Client: What chemical problem does this site on the HMA domain-containing protein pose?

Consultant: A nanobody has to suit two kinds of surface at once: strands bearing acidic side chains and a histidine, and loops offering a tryptophan and a proline-rich, largely nonpolar stretch.

Client: Here is the target: MTQLEVLYRYEQHPTEAAMLALGNAREVYGVRRIHIDKEWKTILVEYDATRLNKQVVSQLLRRAGVDLVEEMPLIPPQPPAETPATSAAPAAPAK

And the starting nanobody: QVQLVESGGGLVQPGRSLRLSCAASGYSSTILIMAWYRQAPGKQRELVASITITGRANYADSVKGRFTISRDNGKNTVYLQMNSLKPEDTAVYYCNVYTSPYWGQGTQVTVSS

Consultant: Numbering runs sequentially along each chain, with no antibody scheme. All the structures and outcomes are computed from models of the interface, not measured.

Client: In the first trial, is predicted binding worse or better with the binder's alanine 35 to glutamate?

Consultant: Far worse. This CDR1 alanine only grazes the target's Pro76, and with glutamate the complex cannot be modelled reliably. Probably a longer, charged side chain is hard to accommodate beside the proline.

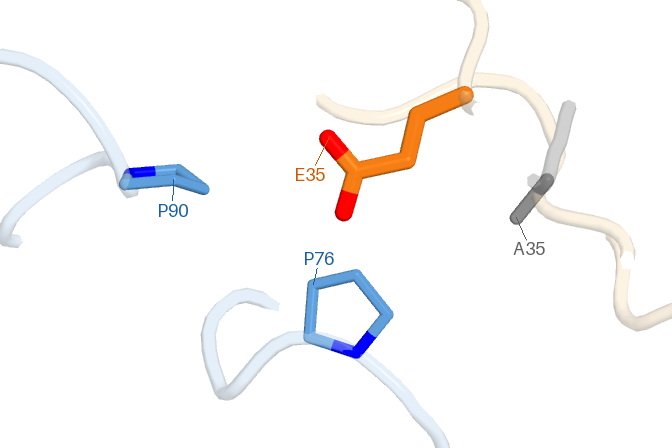
Alanine 35 to glutamate near the target's Pro76 and Pro90, with the old side chain gray, the new one orange and target residues blue. In every panel, a dashed line is a polar contact in that particular model; some don't hold up in repeat predictions, and the text doesn't count them.

Client: Should serine 50 to valine, in CDR2, bind worse than the working design?

Consultant: Yes, it is predicted to be worse. Serine rests against the target's Pro76, and valine adds Ile75. But the binder's Ile33 leaves Pro76, while its Ser29 and Tyr37 lose hydrogen bonds to the target's Asp37 and Pro77 backbone. The branched side chain may disturb the surrounding fit.

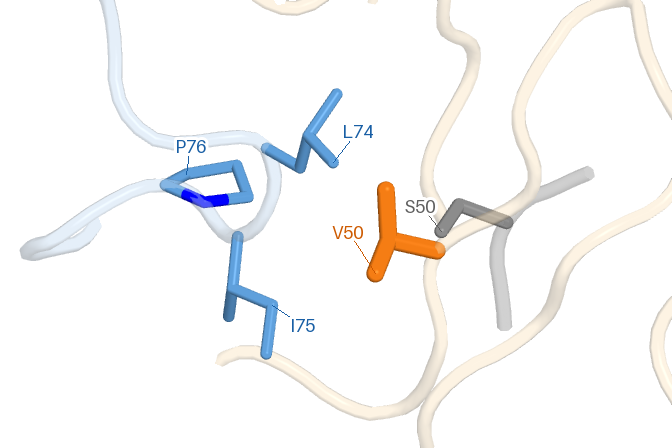
Serine 50 to valine, with the target's Leu74, Ile75 and Pro76.

Client: Does isoleucine 53 to serine, also in CDR2, tend to improve or spoil binding?

Consultant: It seems to do neither in the prediction. Isoleucine lies against the target's His35; serine keeps that contact and adds a hydrogen bond to it, while the binder's Ser29 loses its bond to the target's Asp37. The changes may offset each other, and we keep isoleucine.

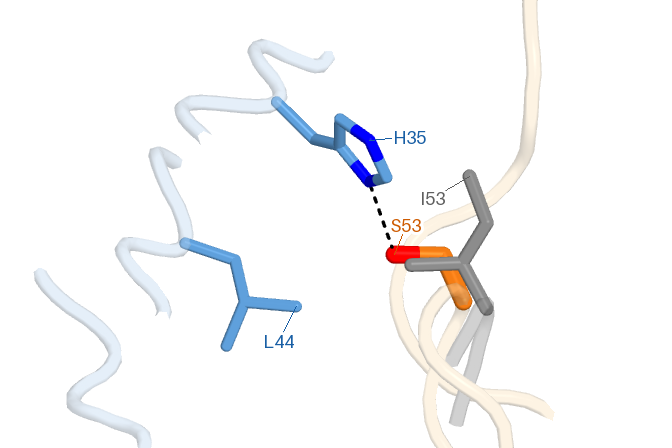
Isoleucine 53 to serine, with the target's His35 and Leu44.

Client: Would threonine 99 to leucine, in CDR3, count as affinity-maturing?

Consultant: Yes, predicted affinity improves. Threonine only brushes the target's Trp40, Thr42 and Met72, whereas leucine settles against Trp40 and Met72. Its longer hydrocarbon side chain likely suits the indole ring and greasy methionine. Leu99 joins the working design.

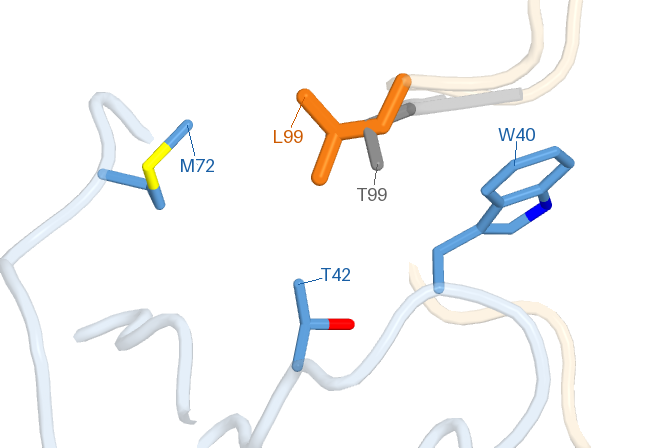
Threonine 99 to leucine, with the target's Trp40, Thr42 and Met72.

Client: Is binding worse or better with isoleucine 53 to glycine?

Consultant: Far worse, as modelled, with no dependable binding arrangement. Isoleucine and serine both touch the target's His35, so this position seems to need some side chain, though not a large one. Glycine may also loosen CDR2.

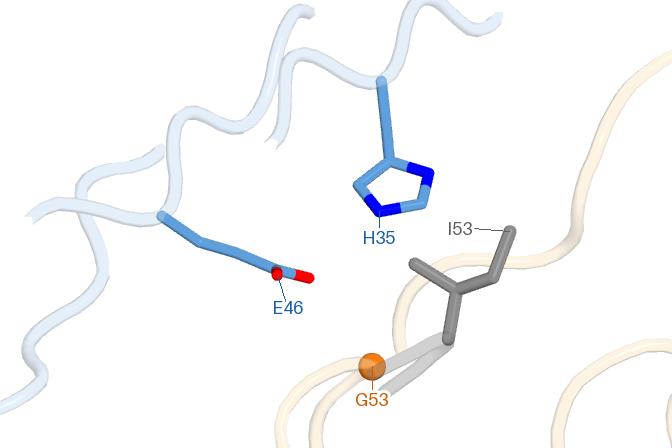
Isoleucine 53 to glycine, with the target's His35 and Glu46.

Client: Should we expect isoleucine 33 to aspartate, in CDR1, to bind worse than the working design?

Consultant: Yes, much worse in the prediction. Isoleucine nestles against the target's Leu74 and Pro76, while the aspartate variant cannot be placed with confidence. Burying a carboxylate there would probably strip away its water without supplying a polar partner.

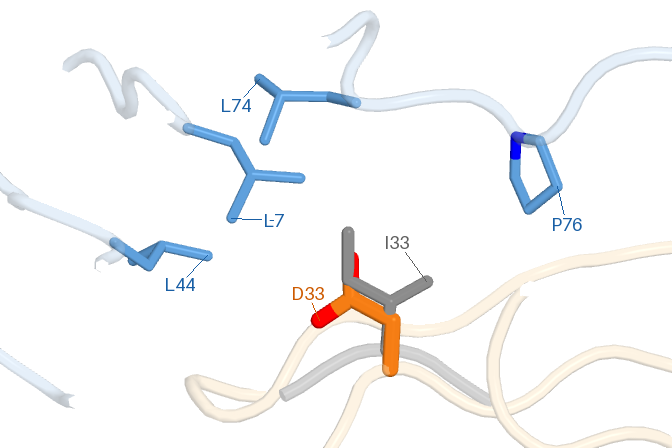
Isoleucine 33 to aspartate, overlaid on the earlier design's pose, with the target's Leu7, Leu44, Leu74 and Pro76.

Client: Does serine 29 to valine, in CDR1, tend to improve or spoil binding?

Consultant: It tends to spoil predicted binding. In the working design, serine hydrogen-bonds to the target's Asp37 and Glu39 backbone. Valine has no hydroxyl and makes no lasting contact, and the binder's Tyr37 also loses its bond to the target's Pro77 backbone. This acidic loop edge appears to prefer a polar partner.

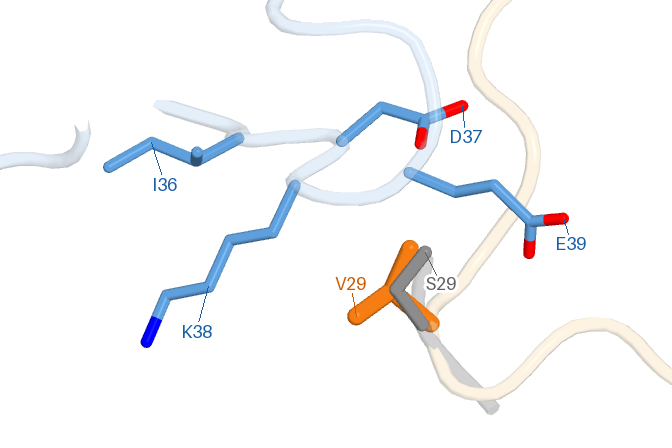
Serine 29 to valine, with the target's Ile36, Asp37, Lys38 and Glu39.

Client: Would tyrosine 102 to histidine, in CDR3, mature affinity?

Consultant: No, computed affinity stays about flat. Tyrosine leans on the target's Trp40, while histidine finds no consistent partner, and the binder's Ser29 loses its bond to the target's Glu39 backbone. Neither interaction seems essential. Tyrosine stays.

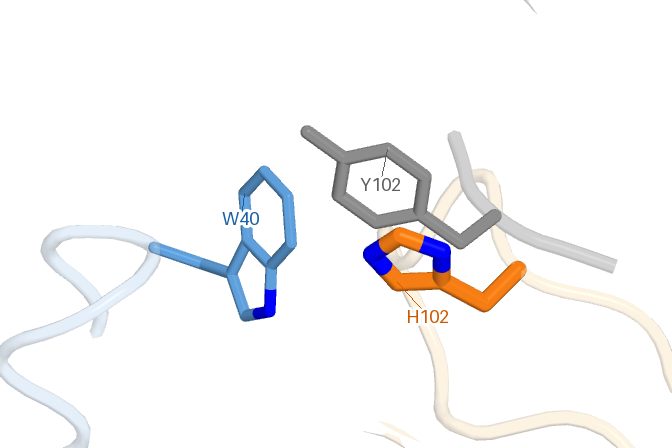
Tyrosine 102 to histidine, with the target's Trp40.

Client: Is binding worse or better with serine 100 to tryptophan, in the same loop?

Consultant: Worse, by prediction. Both side chains touch the target's Trp40. The binder's Ile53 and Tyr102 gain contacts with the target's Leu44 and Ala89 respectively, but its Ser29 loses both hydrogen bonds. The bulky ring may shift the binder without improving its hold on Trp40.

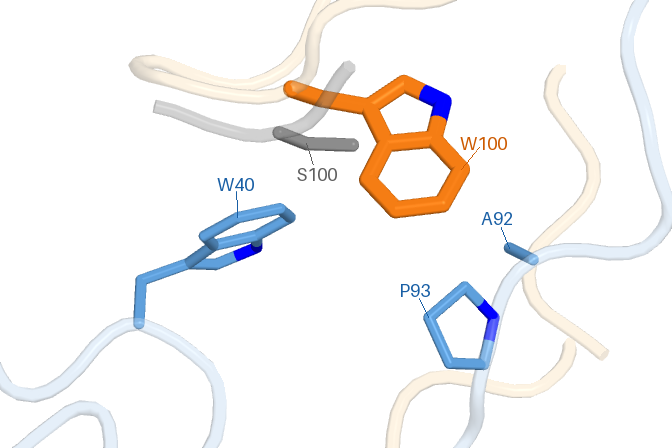
Serine 100 to tryptophan, with the target's Trp40, Ala92 and Pro93.

Client: Should threonine 54 to asparagine, in CDR2, bind worse than the working design?

Consultant: No, it is predicted to bind far better. Threonine hydrogen-bonds to the target's Glu5 and lies against Glu5 and Glu46. Asparagine keeps all that and adds a hydrogen bond to the target's His35, plausibly because its amide can reach both partners. The binder's Arg56 also gains a salt bridge with the target's Glu46, though its Ser29 loses the bond to the target's Glu39 backbone. Asn54 is carried forward alongside Leu99.

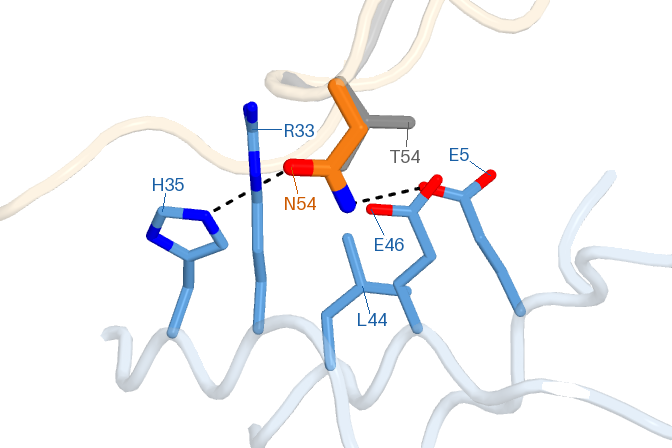
Threonine 54 to asparagine, with the target's Glu5, Arg33, His35, Leu44 and Glu46.

Client: Does serine 29 to isoleucine tend to improve or spoil binding?

Consultant: It spoils predicted binding severely, leaving no trustworthy model of the complex. Like valine, isoleucine cannot replace serine's hydrogen bond to the target's Asp37. That bond disappeared without cost in the Ser53 variant, so branched, nonpolar bulk here is probably part of the trouble.

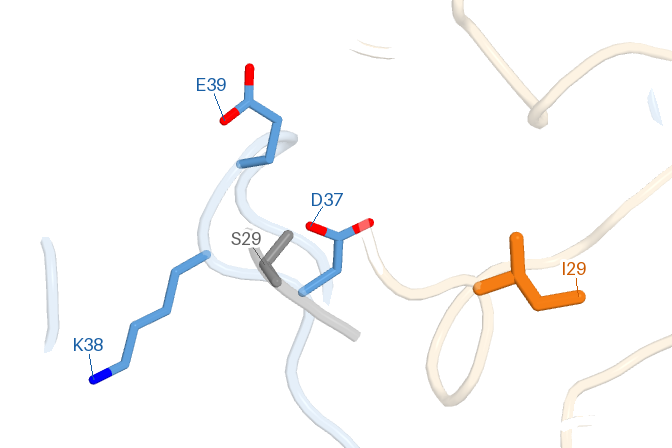
Serine 29 to isoleucine, overlaid on the earlier design's pose, with the target's Asp37, Lys38 and Glu39.

Client: Would serine 50 to aspartate be affinity-maturing?

Consultant: No, modelled affinity erodes sharply. Aspartate still touches the target's Pro76, but the binder's Ile33 and Leu47 both lose that proline. The binder's Ser29 also lets go of the target's Asp37, although its Trp103 gains contact with the target's Pro79. Taken with valine, this suggests a tight spot where extra size hurts and charge hurts more.

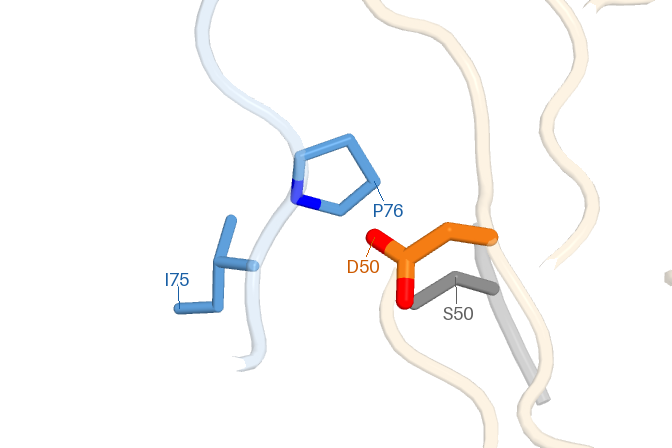
Serine 50 to aspartate, with the target's Ile75 and Pro76.

Client: Is binding worse or better with tyrosine 98 to tryptophan, in CDR3?

Consultant: The prediction is worse. Tyrosine fits against the target's Leu7, Pro76 and Pro77 and hydrogen-bonds to its Pro73 backbone. Tryptophan keeps the bond and both prolines but trades Leu7 for contact with Pro73, and the binder's Leu99 comes away from the target's Trp40. The wider ring may displace its neighbor.

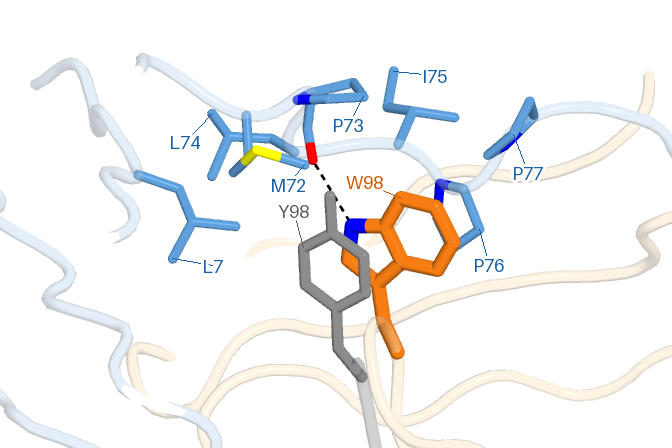
Tyrosine 98 to tryptophan, with the target's Leu7 and the stretch from Met72 to Pro77.

Client: Should isoleucine 33 to phenylalanine bind worse than the working design?

Consultant: Yes, the model makes it far worse and yields no reliable bound position. Since aspartate also fares badly, the space by the target's Leu74 and Pro76 seems to need both nonpolar character and the right shape. A rigid ring may simply not fit.

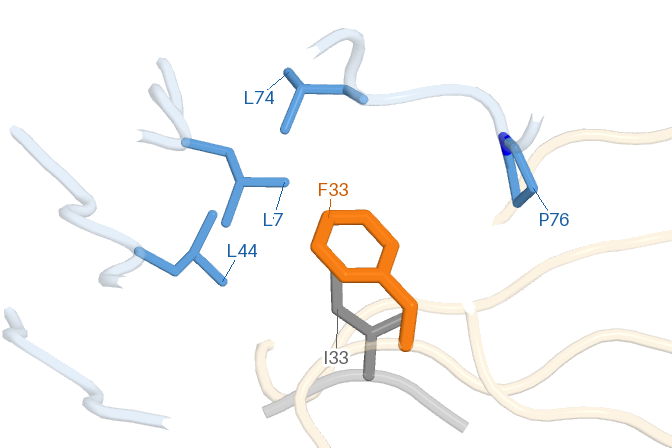
Isoleucine 33 to phenylalanine, overlaid on the earlier design's pose, with the target's Leu7, Leu44, Leu74 and Pro76.

Client: Does asparagine 58 to tryptophan, in CDR2, tend to improve or spoil binding?

Consultant: Neither, according to the prediction. Both side chains rest against the target's Ile75, and the larger one finds no new partner. There appears to be room here but little to gain, so asparagine remains.

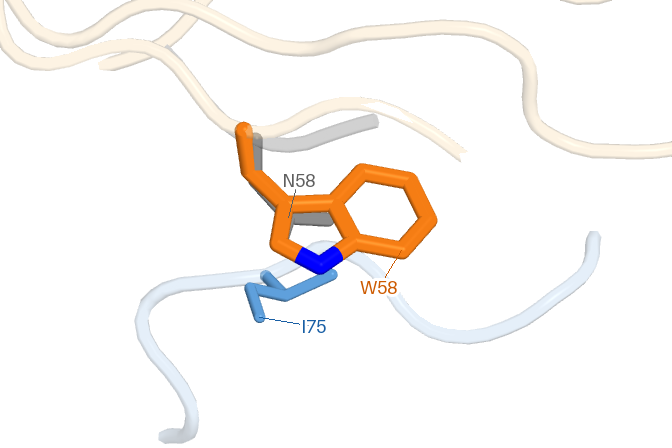
Asparagine 58 to tryptophan, with the target's Ile75.

Client: Would leucine 99 to asparagine mature affinity?

Consultant: No, predicted affinity falls. Asparagine hydrogen-bonds to the target's Trp40 backbone but gives up leucine's snug contacts with Trp40 and Met72. The binder's Leu32, Tyr102 and Trp103 gain contacts, while its Ile33 loses the target's Pro76. Leucine outdoes both threonine and asparagine, which suggests that nonpolar contact matters most here.

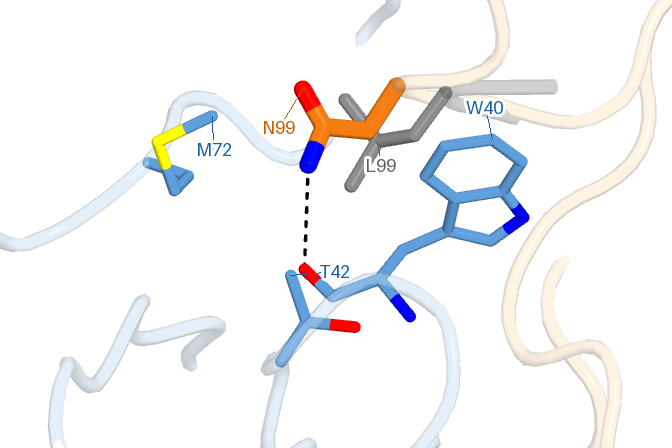
Leucine 99 to asparagine, with the target's Trp40, Thr42 and Met72.

Client: Is binding worse or better with tyrosine 98 to aspartate?

Consultant: Far worse in the prediction, with no credible placement on the target. Aspartate removes the ring that spans the target's Leu7, Pro76 and Pro77 and brings charge into that nonpolar patch. Given tryptophan's milder loss, the position seems to favor an aromatic ring of tyrosine's size.

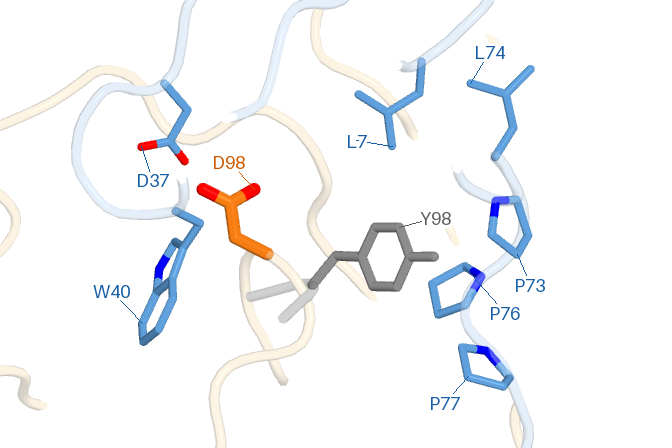
Tyrosine 98 to aspartate, overlaid on the earlier design's pose, with the target's Leu7, Asp37, Trp40, Pro73, Leu74, Pro76 and Pro77.

Client: Which design comes out best overall?

Consultant: The one combining threonine 99 to leucine with threonine 54 to asparagine. It is predicted to bind far better than the starting nanobody, with a confidently modelled interface.

Its sequence is: QVQLVESGGGLVQPGRSLRLSCAASGYSSTILIMAWYRQAPGKQRELVASITINGRANYADSVKGRFTISRDNGKNTVYLQMNSLKPEDTAVYYCNVYLSPYWGQGTQVTVSS

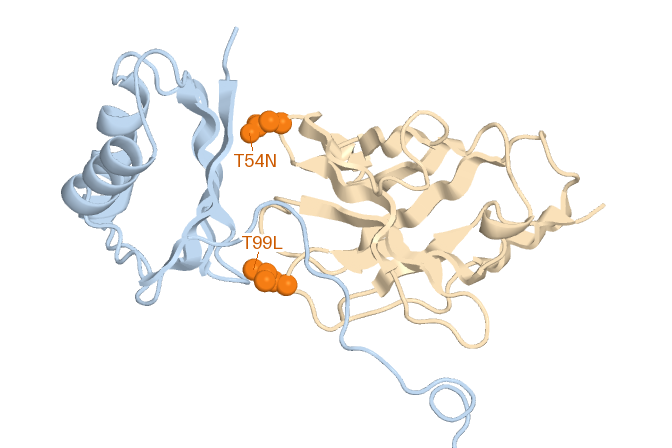
The whole final complex, with the target pale blue, the binder pale orange and the side chains that differ from the start as orange spheres.

Client: What does this target want from a binder?

Consultant: The predictions favor well-fitted nonpolar contacts along the target's loops. On the binder, that means Ile33 against the target's Leu74 and Pro76, Tyr98 across its Leu7 and prolines, and Leu99 against its Trp40 and Met72. The binder's framework residues Tyr37, Arg45 and Leu47 also line the proline-rich stretch, though no trial varies them.

At the target's polar side chains, they favor hydrogen bonds and complementary charge. The binder's Asn54 links the target's Glu5 and His35, its Arg56 forms salt bridges with the target's Glu5 and Glu46, and its small Ser29 meets the target's Asp37. Binder position 53 accepts isoleucine or serine, while 58 and 102 tolerate the substitutions tried.

On the binder, the predictions argue against acidic side chains at 33, 35, 50 and 98, all near the target's Pro76. They also disfavor extra bulk at 33, 50, 98 and 100, branched nonpolar residues at 29, glycine at 53 and small polar side chains at 99.